Scientist: The target is a bacterial tRNA (cytidine(34)-2'-O)-methyltransferase: MNIDAPLLRLALYQPDIPQNVGAAIRLCACLDLGLDVIEPCGFPWDERKVRGAAMDYFDKLSPVRHSSWNTFRETYRDKGRVLLLTTQSDLSYSRMRFLPGDILLTGRESAGVPESVHDAADMRIGIPMAAGLRSLNVINAAAMVLGEALRQTRWNITPGSDKKQGSVLKAKDADP

The starting binder is a nanobody: EVQLVESGGGLVQAGGSLRLSCVASGISIESSSLAWYRQPPGNERDWVATIFKKRLYYADSVKGRFTVSRDNAKNTLYLQMNSLEPEDTATYYCWDERRRIWGQGTLVTVSS

The two are predicted to dock like this:
């Protein structure tokens, strides 16, 4: 079967908080995105805690788990660009040209990514923020960026067009 | 220092072809995410095509008519433009996405 353009992916670098992994599972399942977790996590991987945070979506999407940054890089070496979401970049995601198969990389909640990961990323992008405010929750930030990436690559190629290229979310999926 | 220099633009009749070149210095194009953009007169720059490793991406408006390629030995990116239309009239720019560096551009004019 012939496949549409490669999926956008979210990759979590050594996540510290199981609730954020659960939120990422839900986000990626709902939006038909790939999900990668780069180990070691800052918590013991416990299916019960991750399942609790992901609710029903855990059965719909299991993240691809990589034992290390190097294993992740080898898996995707010739596939998609790795776009690091970081507060250290002055390139707003809203001015970024996204491509099918792009991989959005987010850092640890408490510590971001090591300098070697910063240097290895193909692109570094940020979210403009009000002066003097602290950073966003990592999954909320990822959702903003992936929403724009989906607008460009899947949902609407021409600005202002209402053409759809992916699944339409049902209203009940937005309820608590 | 990193520089991108475009060439190969000119005047061509509709239906014709041109090949643009972008010579890079100070970087290796083999490992770079490089793109072609174009700026029609009086308009903003529009994305045309991107090459990243073995992957090629094209705007819908040029797909099937334009081809991106590179010659690593000459450190040069190419844009082969076929079946040109008057709407393809623009200044064409080479762009290094990571370093955010533009070339100076080369003008393509397609006459009816």
């Amino acid at each position: 079967m012939n496949i549409d353009a490669p999926l956008l992916r979210l990759a979590l670098y050594q996540p510290d908080i199981p609730q954020n992994v659960g939120a990422a599972i839900r986000l990626c399942a709902c939006l038909d995105l790939g999900l990668d977790v780069i180990e070691p996590c800052g918590f013991p991987w416990d299916e019960r805690k991750v399942r609790g945070a992901a609710m029903d979506y855990f059965d719909k999407l299991s993240p691809v788990r990589h034992s290390s940054w190097n294993t992740f890089r080898e898996t995707y070496r010739d596939k998609g660009r790795v776009l690091l979401l970081t507060t250290q970049s002055d390139l707003s995601y809203s001015r970024m040209r996204f491509l099918p198969g792009d991989i959005l990389l987010t850092g640890r909640e408490s510590a971001g990514v090591p300098e070697s990961v910063h240097d290895a990323a193909d692109m570094r992008i940020g979210i403009p923020m009000a002066a003097g405010l602290r950073s966003l929750n990592v999954i909320n930030a990822a959702a903003m960026v992936l929403g724009e990436a989906l607008r460009q690559t899947r949902w609407n190629i021409t600005p202002g067009s209402d053409k759809k290229q992916g699944s339409v979310l049902k209203a009940k999926d937005a309820d608590p | 220092e990193v520089q991108l220099v475009e060439s190969g633009g000119g005047l061509v009749q509709a239906g014709g072809s041109l090949r643009l070149s972008c010579v890079a210095s100070g970087i290796s194009i083999e490992s770079s995410s490089l793109a072609w953009y174009r700026q029609p007169p009086g308009n903003e720059r529009d994305w045309v095509a991107t090459i990243f490793k073995k992957r090629l991406y094209y705007a819908d408006s040029v797909k099937g008519r334009f081809t991106v390629s590179r010659d690593n030995a000459k450190n040069t990116l190419y844009l082969q433009m076929n079946s040109l239309e008057p709407e393809d009239t623009a200044t064409y720019y080479c762009w290094d996405e990571r370093r955010r560096i533009w070339g100076q551009g080369t003008l393509v004019t397609v006459s009816s």

How does it sit?

Colleague: Numbering each chain sequentially, CDR2 lies against target loops: its Phe52 meets Gly80, Arg81 and Asp122, while its Thr50 and Tyr57 rest on Leu99. CDR3's Glu97 forms a salt bridge with target Arg81, and framework Trp47 leans on target Arg97. All structures and outcomes here are model predictions, not laboratory measurements.

Scientist: The first trial mutates the binder's Thr50 to Ile and Phe52 to Tyr, altering those CDR2 contacts. What happens?

Colleague: It scores far below the starting design, which remains the parent. The model cannot place the variant reliably. Added bulk may crowd the interface, but neither mutation can be singled out.

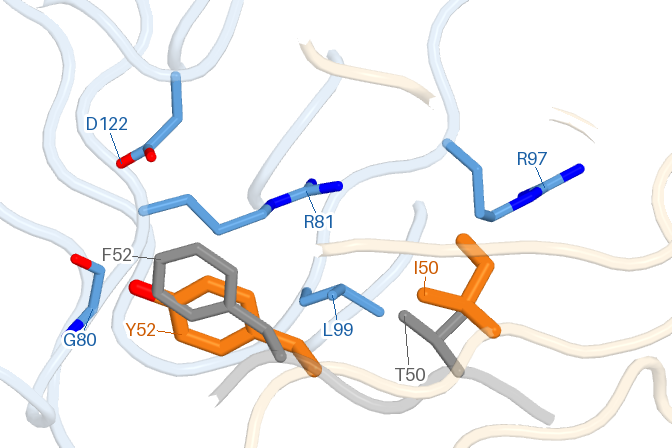
Thr50 to Ile and Phe52 to Tyr near target Arg81, Leu99 and Asp122, with old side chains gray, new ones orange and target residues blue. In every panel, a dashed line is a polar contact in that particular model; the text follows the consensus of the predictions, so the two can differ.

Scientist: In CDR3, Arg98 hydrogen-bonds to the target's Ala121 backbone, close to its similarly charged Arg124. What about Arg98 to His?

Colleague: That is inferior by the score. The pose shifts, and although binder Tyr57 gains a hydrogen bond to the target's Pro100 backbone, histidine only grazes target Asp122, Met123 and Arg124. It may be too short to replace arginine's bond.

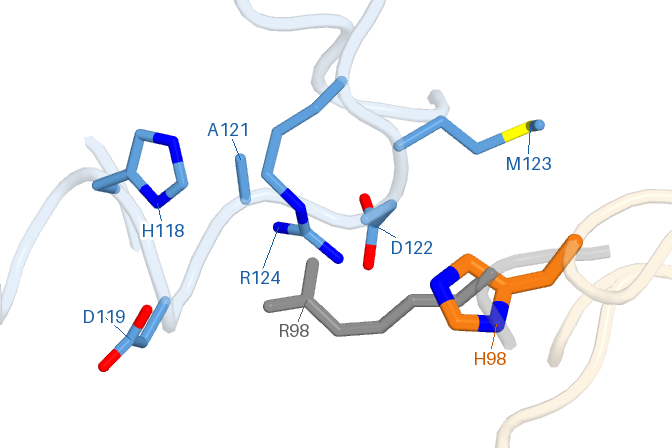
Arg98 to His, with target Ala121 through Arg124.

Scientist: And Arg98 to Lys, at the same spot?

Colleague: By the model, it is more likely to bind, so it becomes the parent. Lysine bonds to the backbones of target Asp119 and Ala121 and rests against Asp122. The pose moves and Tyr57 gains the same bond as with histidine, so lysine's own backbone contacts probably make the difference.

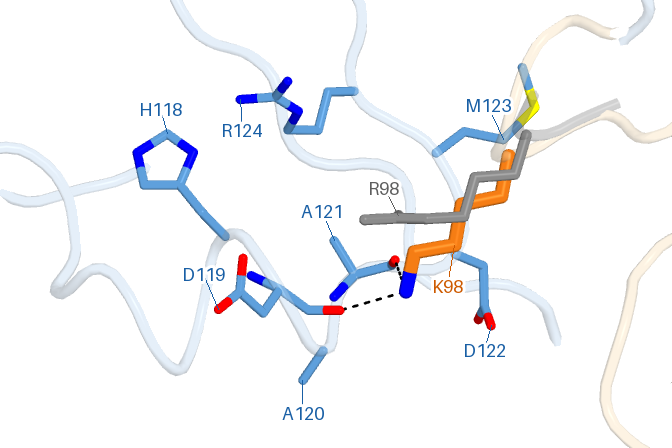
Arg98 to Lys, with target Asp119, Ala121 and Asp122.

Scientist: CDR1's Ser33 just brushes target Arg81. How does Ser33 to Ile fare?

Colleague: It scores about level, and the parent stays. Isoleucine nestles against target Arg81 and Met123, but binder Tyr57 and Lys98 lose hydrogen bonds to the target's backbone, perhaps cancelling the benefit.

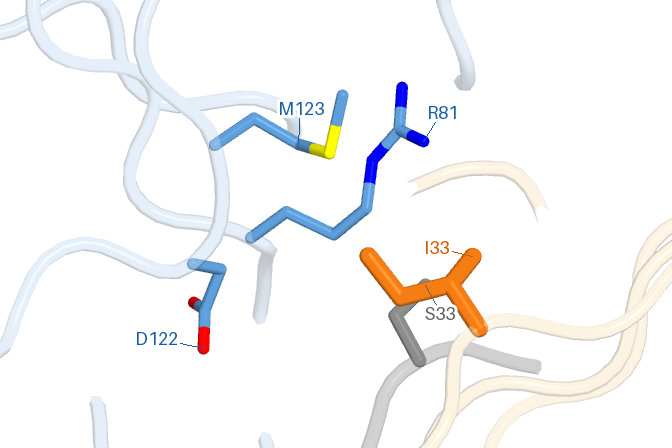
Ser33 to Ile, with target Arg81 and Met123.

Scientist: Binder Tyr57 covers target Leu99 and Pro100 and bonds to the proline's backbone. What does Tyr57 to Phe do?

Colleague: It scores above the parent and is carried forward. The hydrogen bond goes, but the ring keeps both packing partners. This nonpolar patch seems to need the ring more than the hydroxyl.

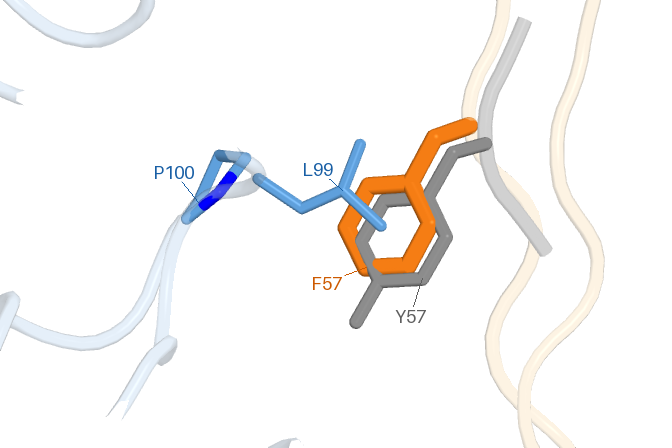
Tyr57 to Phe, with target Leu99 and Pro100.

Scientist: Then Phe57 to Ser, on that same patch?

Colleague: Binding becomes far less likely, by the model. Serine hardly reaches target Phe98 and Leu99, the pose shifts, and binder Trp47 loses contact with Leu99. Binder Ser33 gains a bond to target Arg81, which apparently cannot make up for the missing ring.

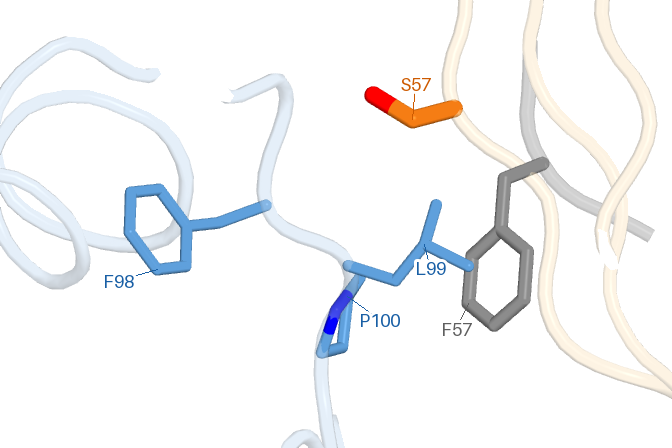
Phe57 to Ser, with target Phe98, Leu99 and Pro100.

Scientist: Next come Glu97 to Asp and Arg100 to Val, both in CDR3. The glutamate pairs with target Arg81 and touches Met123; the arginine pairs with target Asp90 and touches Leu91.

Colleague: The score is essentially unchanged, and neither is kept. Aspartate preserves both contacts, valine retains only target Leu91, and binder Ser33 bonds to target Arg81. The lost salt bridge may matter little, though the mutations could offset each other.

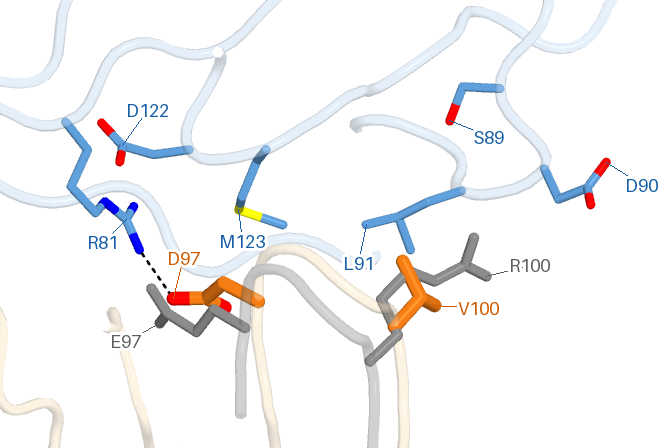
Glu97 to Asp and Arg100 to Val, with target Arg81, Asp90, Leu91 and Met123.

Scientist: What about Arg100 to Asn alone, replacing that partner of target Asp90 and Leu91?

Colleague: This one is superior by the score and becomes the parent. Asparagine scarcely meets Leu91, but the binder resettles: its Trp95 now presses on target Leu91 and Met123, and its Lys98 swaps the bond to target Ala121 for a backbone-to-backbone one with Asp122. Removing the long arginine plausibly permits this seating.

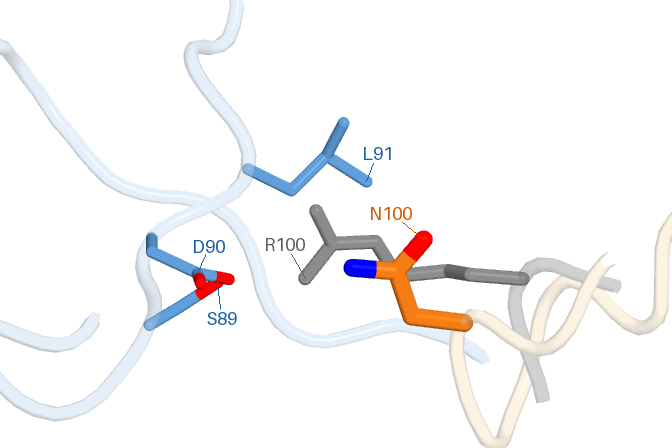
Arg100 to Asn, with target Asp90 and Leu91.

Scientist: Now the binder takes Lys98 to Thr and Arg99 to Glu. The lysine bonds with target Asp119, Asp122 and Arg124, while the arginine only skims Arg124.

Colleague: Together they score above the parent and replace it. Threonine keeps hydrogen bonds to target Asp122 and Arg124; glutamate finds no lasting partner. In the shifted pose, binder Ser33 bonds to target Arg81, and binder Tyr37 and Lys53 to the backbones of target Arg97 and Arg77, although Trp95 leaves target Met123. Less positive charge near Arg124 may help, but the credit cannot be divided.

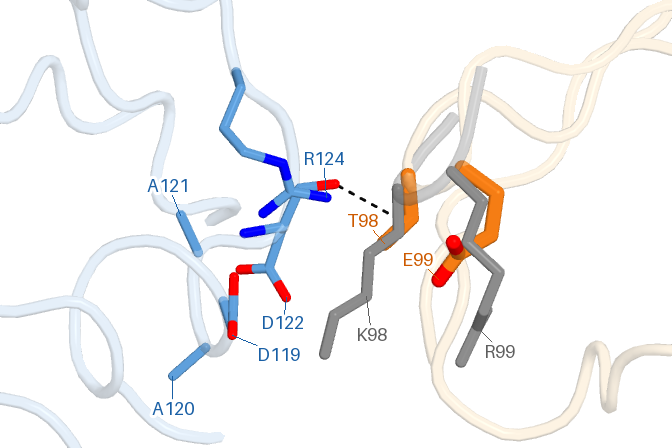
Lys98 to Thr and Arg99 to Glu, with target Asp119, Asp122 and Arg124.

Scientist: Binder Phe52 still lies against target Gly80, Arg81 and Asp122. How about Phe52 to Lys?

Colleague: It is far inferior by the score, with no dependable pose. Presumably a flexible, charged chain cannot stand in for a flat ring against Arg81.

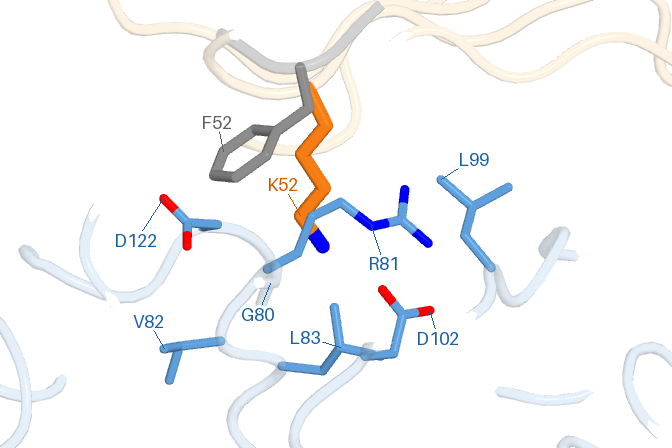
Phe52 to Lys, laid onto the parent's pose, with target Gly80, Arg81 and Asp122.

Scientist: CDR2's Arg55 bonds to the backbones of target Lys79 and Pro100. What comes of Arg55 to Ser?

Colleague: It is about as likely to bind, by the model, and the parent stands. Serine makes no persistent contact, so those bonds appear dispensable.

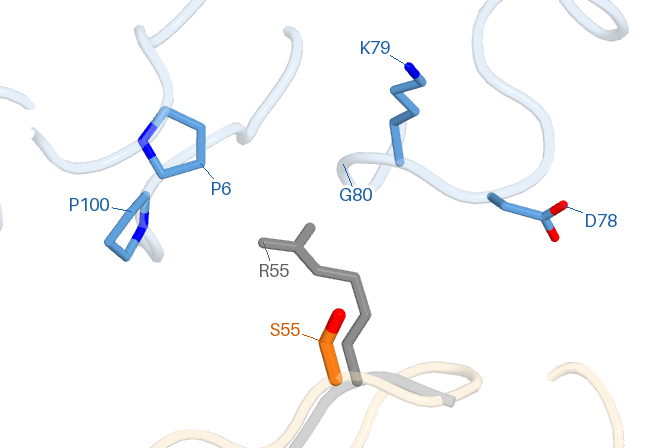
Arg55 to Ser, with target Lys79 and Pro100.

Scientist: And Phe52 to Glu, putting an acid where the ring meets target Arg81?

Colleague: That scores far below the parent. Glutamate touches only Arg81, without a salt bridge. The pose shifts, and binder Ser33, Trp47 and Lys53 lose their holds on target Arg81, Leu99 and Arg77, respectively. With both charges faring badly, the ring's shape and nonpolar surface are probably what count.

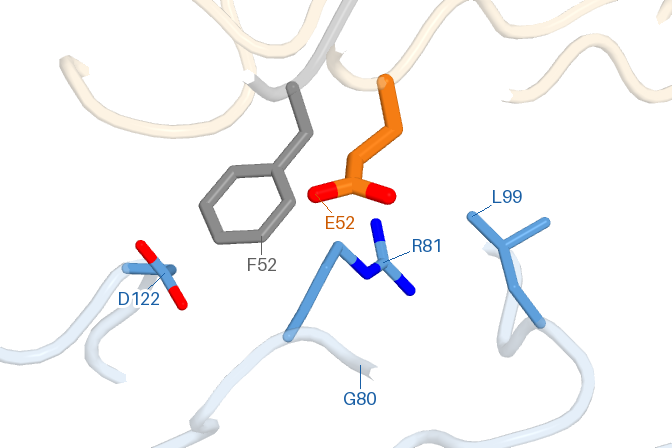
Phe52 to Glu, with target Gly80, Arg81 and Asp122.

Scientist: The binder's Ser33 bonds to target Arg81, and its Lys53 to the target's Arg77 backbone. What about Ser33 to Thr with Lys53 to Arg?

Colleague: The pair is less likely to bind, by the model. Threonine touches Arg81 without the hydrogen bond. Arginine keeps the backbone bond and adds a salt bridge with target Asp78, but sits near Arg77's positive charge. Binder Trp95 also regains target Met123. The lost bond or the repulsion could outweigh those gains.

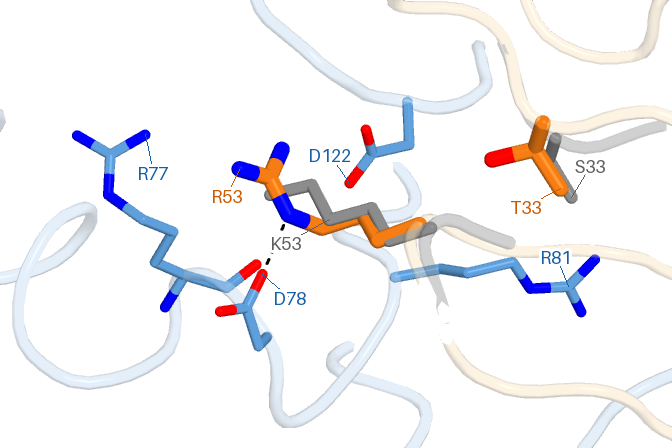
Ser33 to Thr and Lys53 to Arg, with target Arg77, Asp78 and Arg81.

Scientist: What does Glu97 to Asp do by itself, where the binder meets target Arg81 and Met123?

Colleague: It scores far below the parent, and the model settles on no clear pose. Yet aspartate was tolerated alongside Val100 in an earlier parent. Its shorter reach may suit only some seatings of CDR3; the contacts do not settle this.

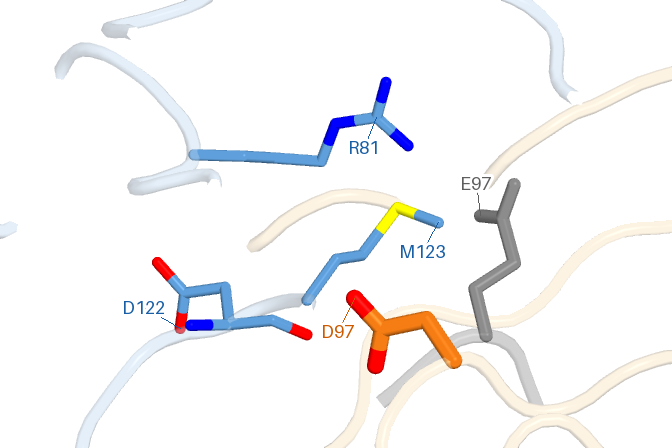
Glu97 to Asp, laid onto the parent's pose, with target Arg81 and Met123.

Scientist: Binder Thr50 rests on target Leu99. And Thr50 to Asn?

Colleague: The score hardly moves, so threonine stays. Asparagine makes the same contact, suggesting that either small polar side chain fits.

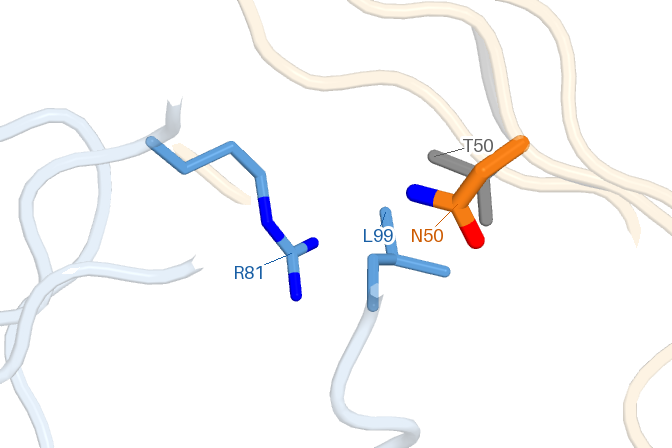
Thr50 to Asn, with target Arg81 and Leu99.

Scientist: What about Glu97 to Tyr, again beside target Arg81 and Met123?

Colleague: The model rates binding far less likely and offers no trustworthy placement. Tyrosine cannot form the salt bridge and may be too bulky.

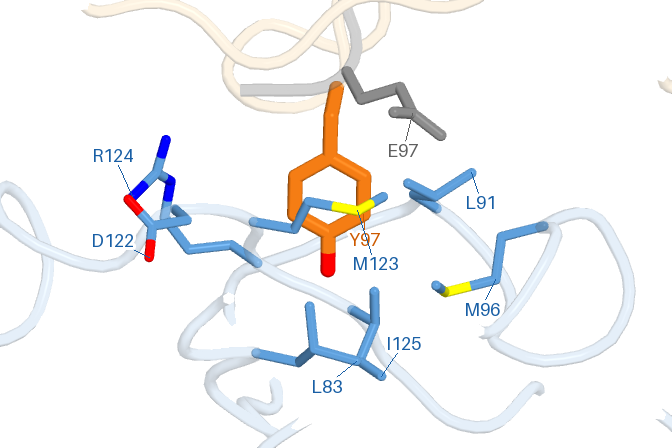
Glu97 to Tyr, laid onto the parent's pose, with target Asp122, Met123 and Arg124.

Scientist: Which design comes out best?

Colleague: The one carrying Tyr57 to Phe, Arg98 to Thr, Arg99 to Glu and Arg100 to Asn. It scores far above the start, and its interface is confidently predicted.

Its sequence is: EVQLVESGGGLVQAGGSLRLSCVASGISIESSSLAWYRQPPGNERDWVATIFKKRLFYADSVKGRFTVSRDNAKNTLYLQMNSLEPEDTATYYCWDETENIWGQGTLVTVSS

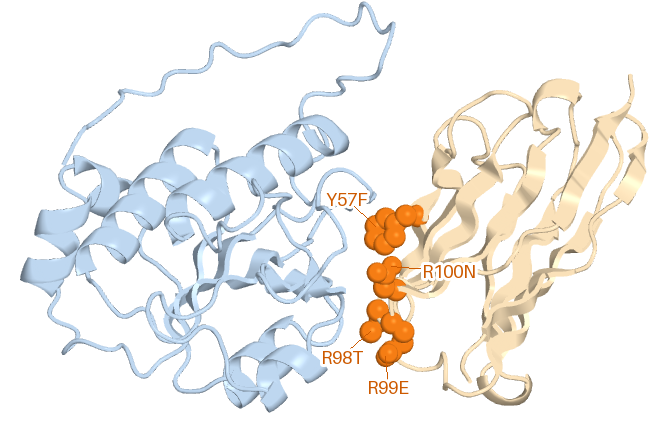
The final complex, with the target pale blue, the binder pale orange and the changed side chains as orange spheres.

Scientist: So what does this target want from a binder?

Colleague: The predictions favor phenylalanine at binder position 52, against target Gly80, Arg81 and Asp122, and at 57, over target Leu99 and Pro100. They favor glutamate at binder 97, reaching target Arg81. Binder 98 does well bonding to the target's backbone around Asp122, as lysine or, alongside Glu99, threonine. Asparagine at binder 100 is preferred to arginine, with neighboring Trp95 covering target Leu91. Binder positions 50 and 55 have some latitude.

They disfavor a charge at binder 52, serine at 57, histidine at 98, and tyrosine at 97, where even aspartate is risky. The pairs Ile50 with Tyr52 and Thr33 with Arg53 are also best avoided. An extra salt bridge or hydrogen bond matters less, in these predictions, than keeping the rings and glutamate seated.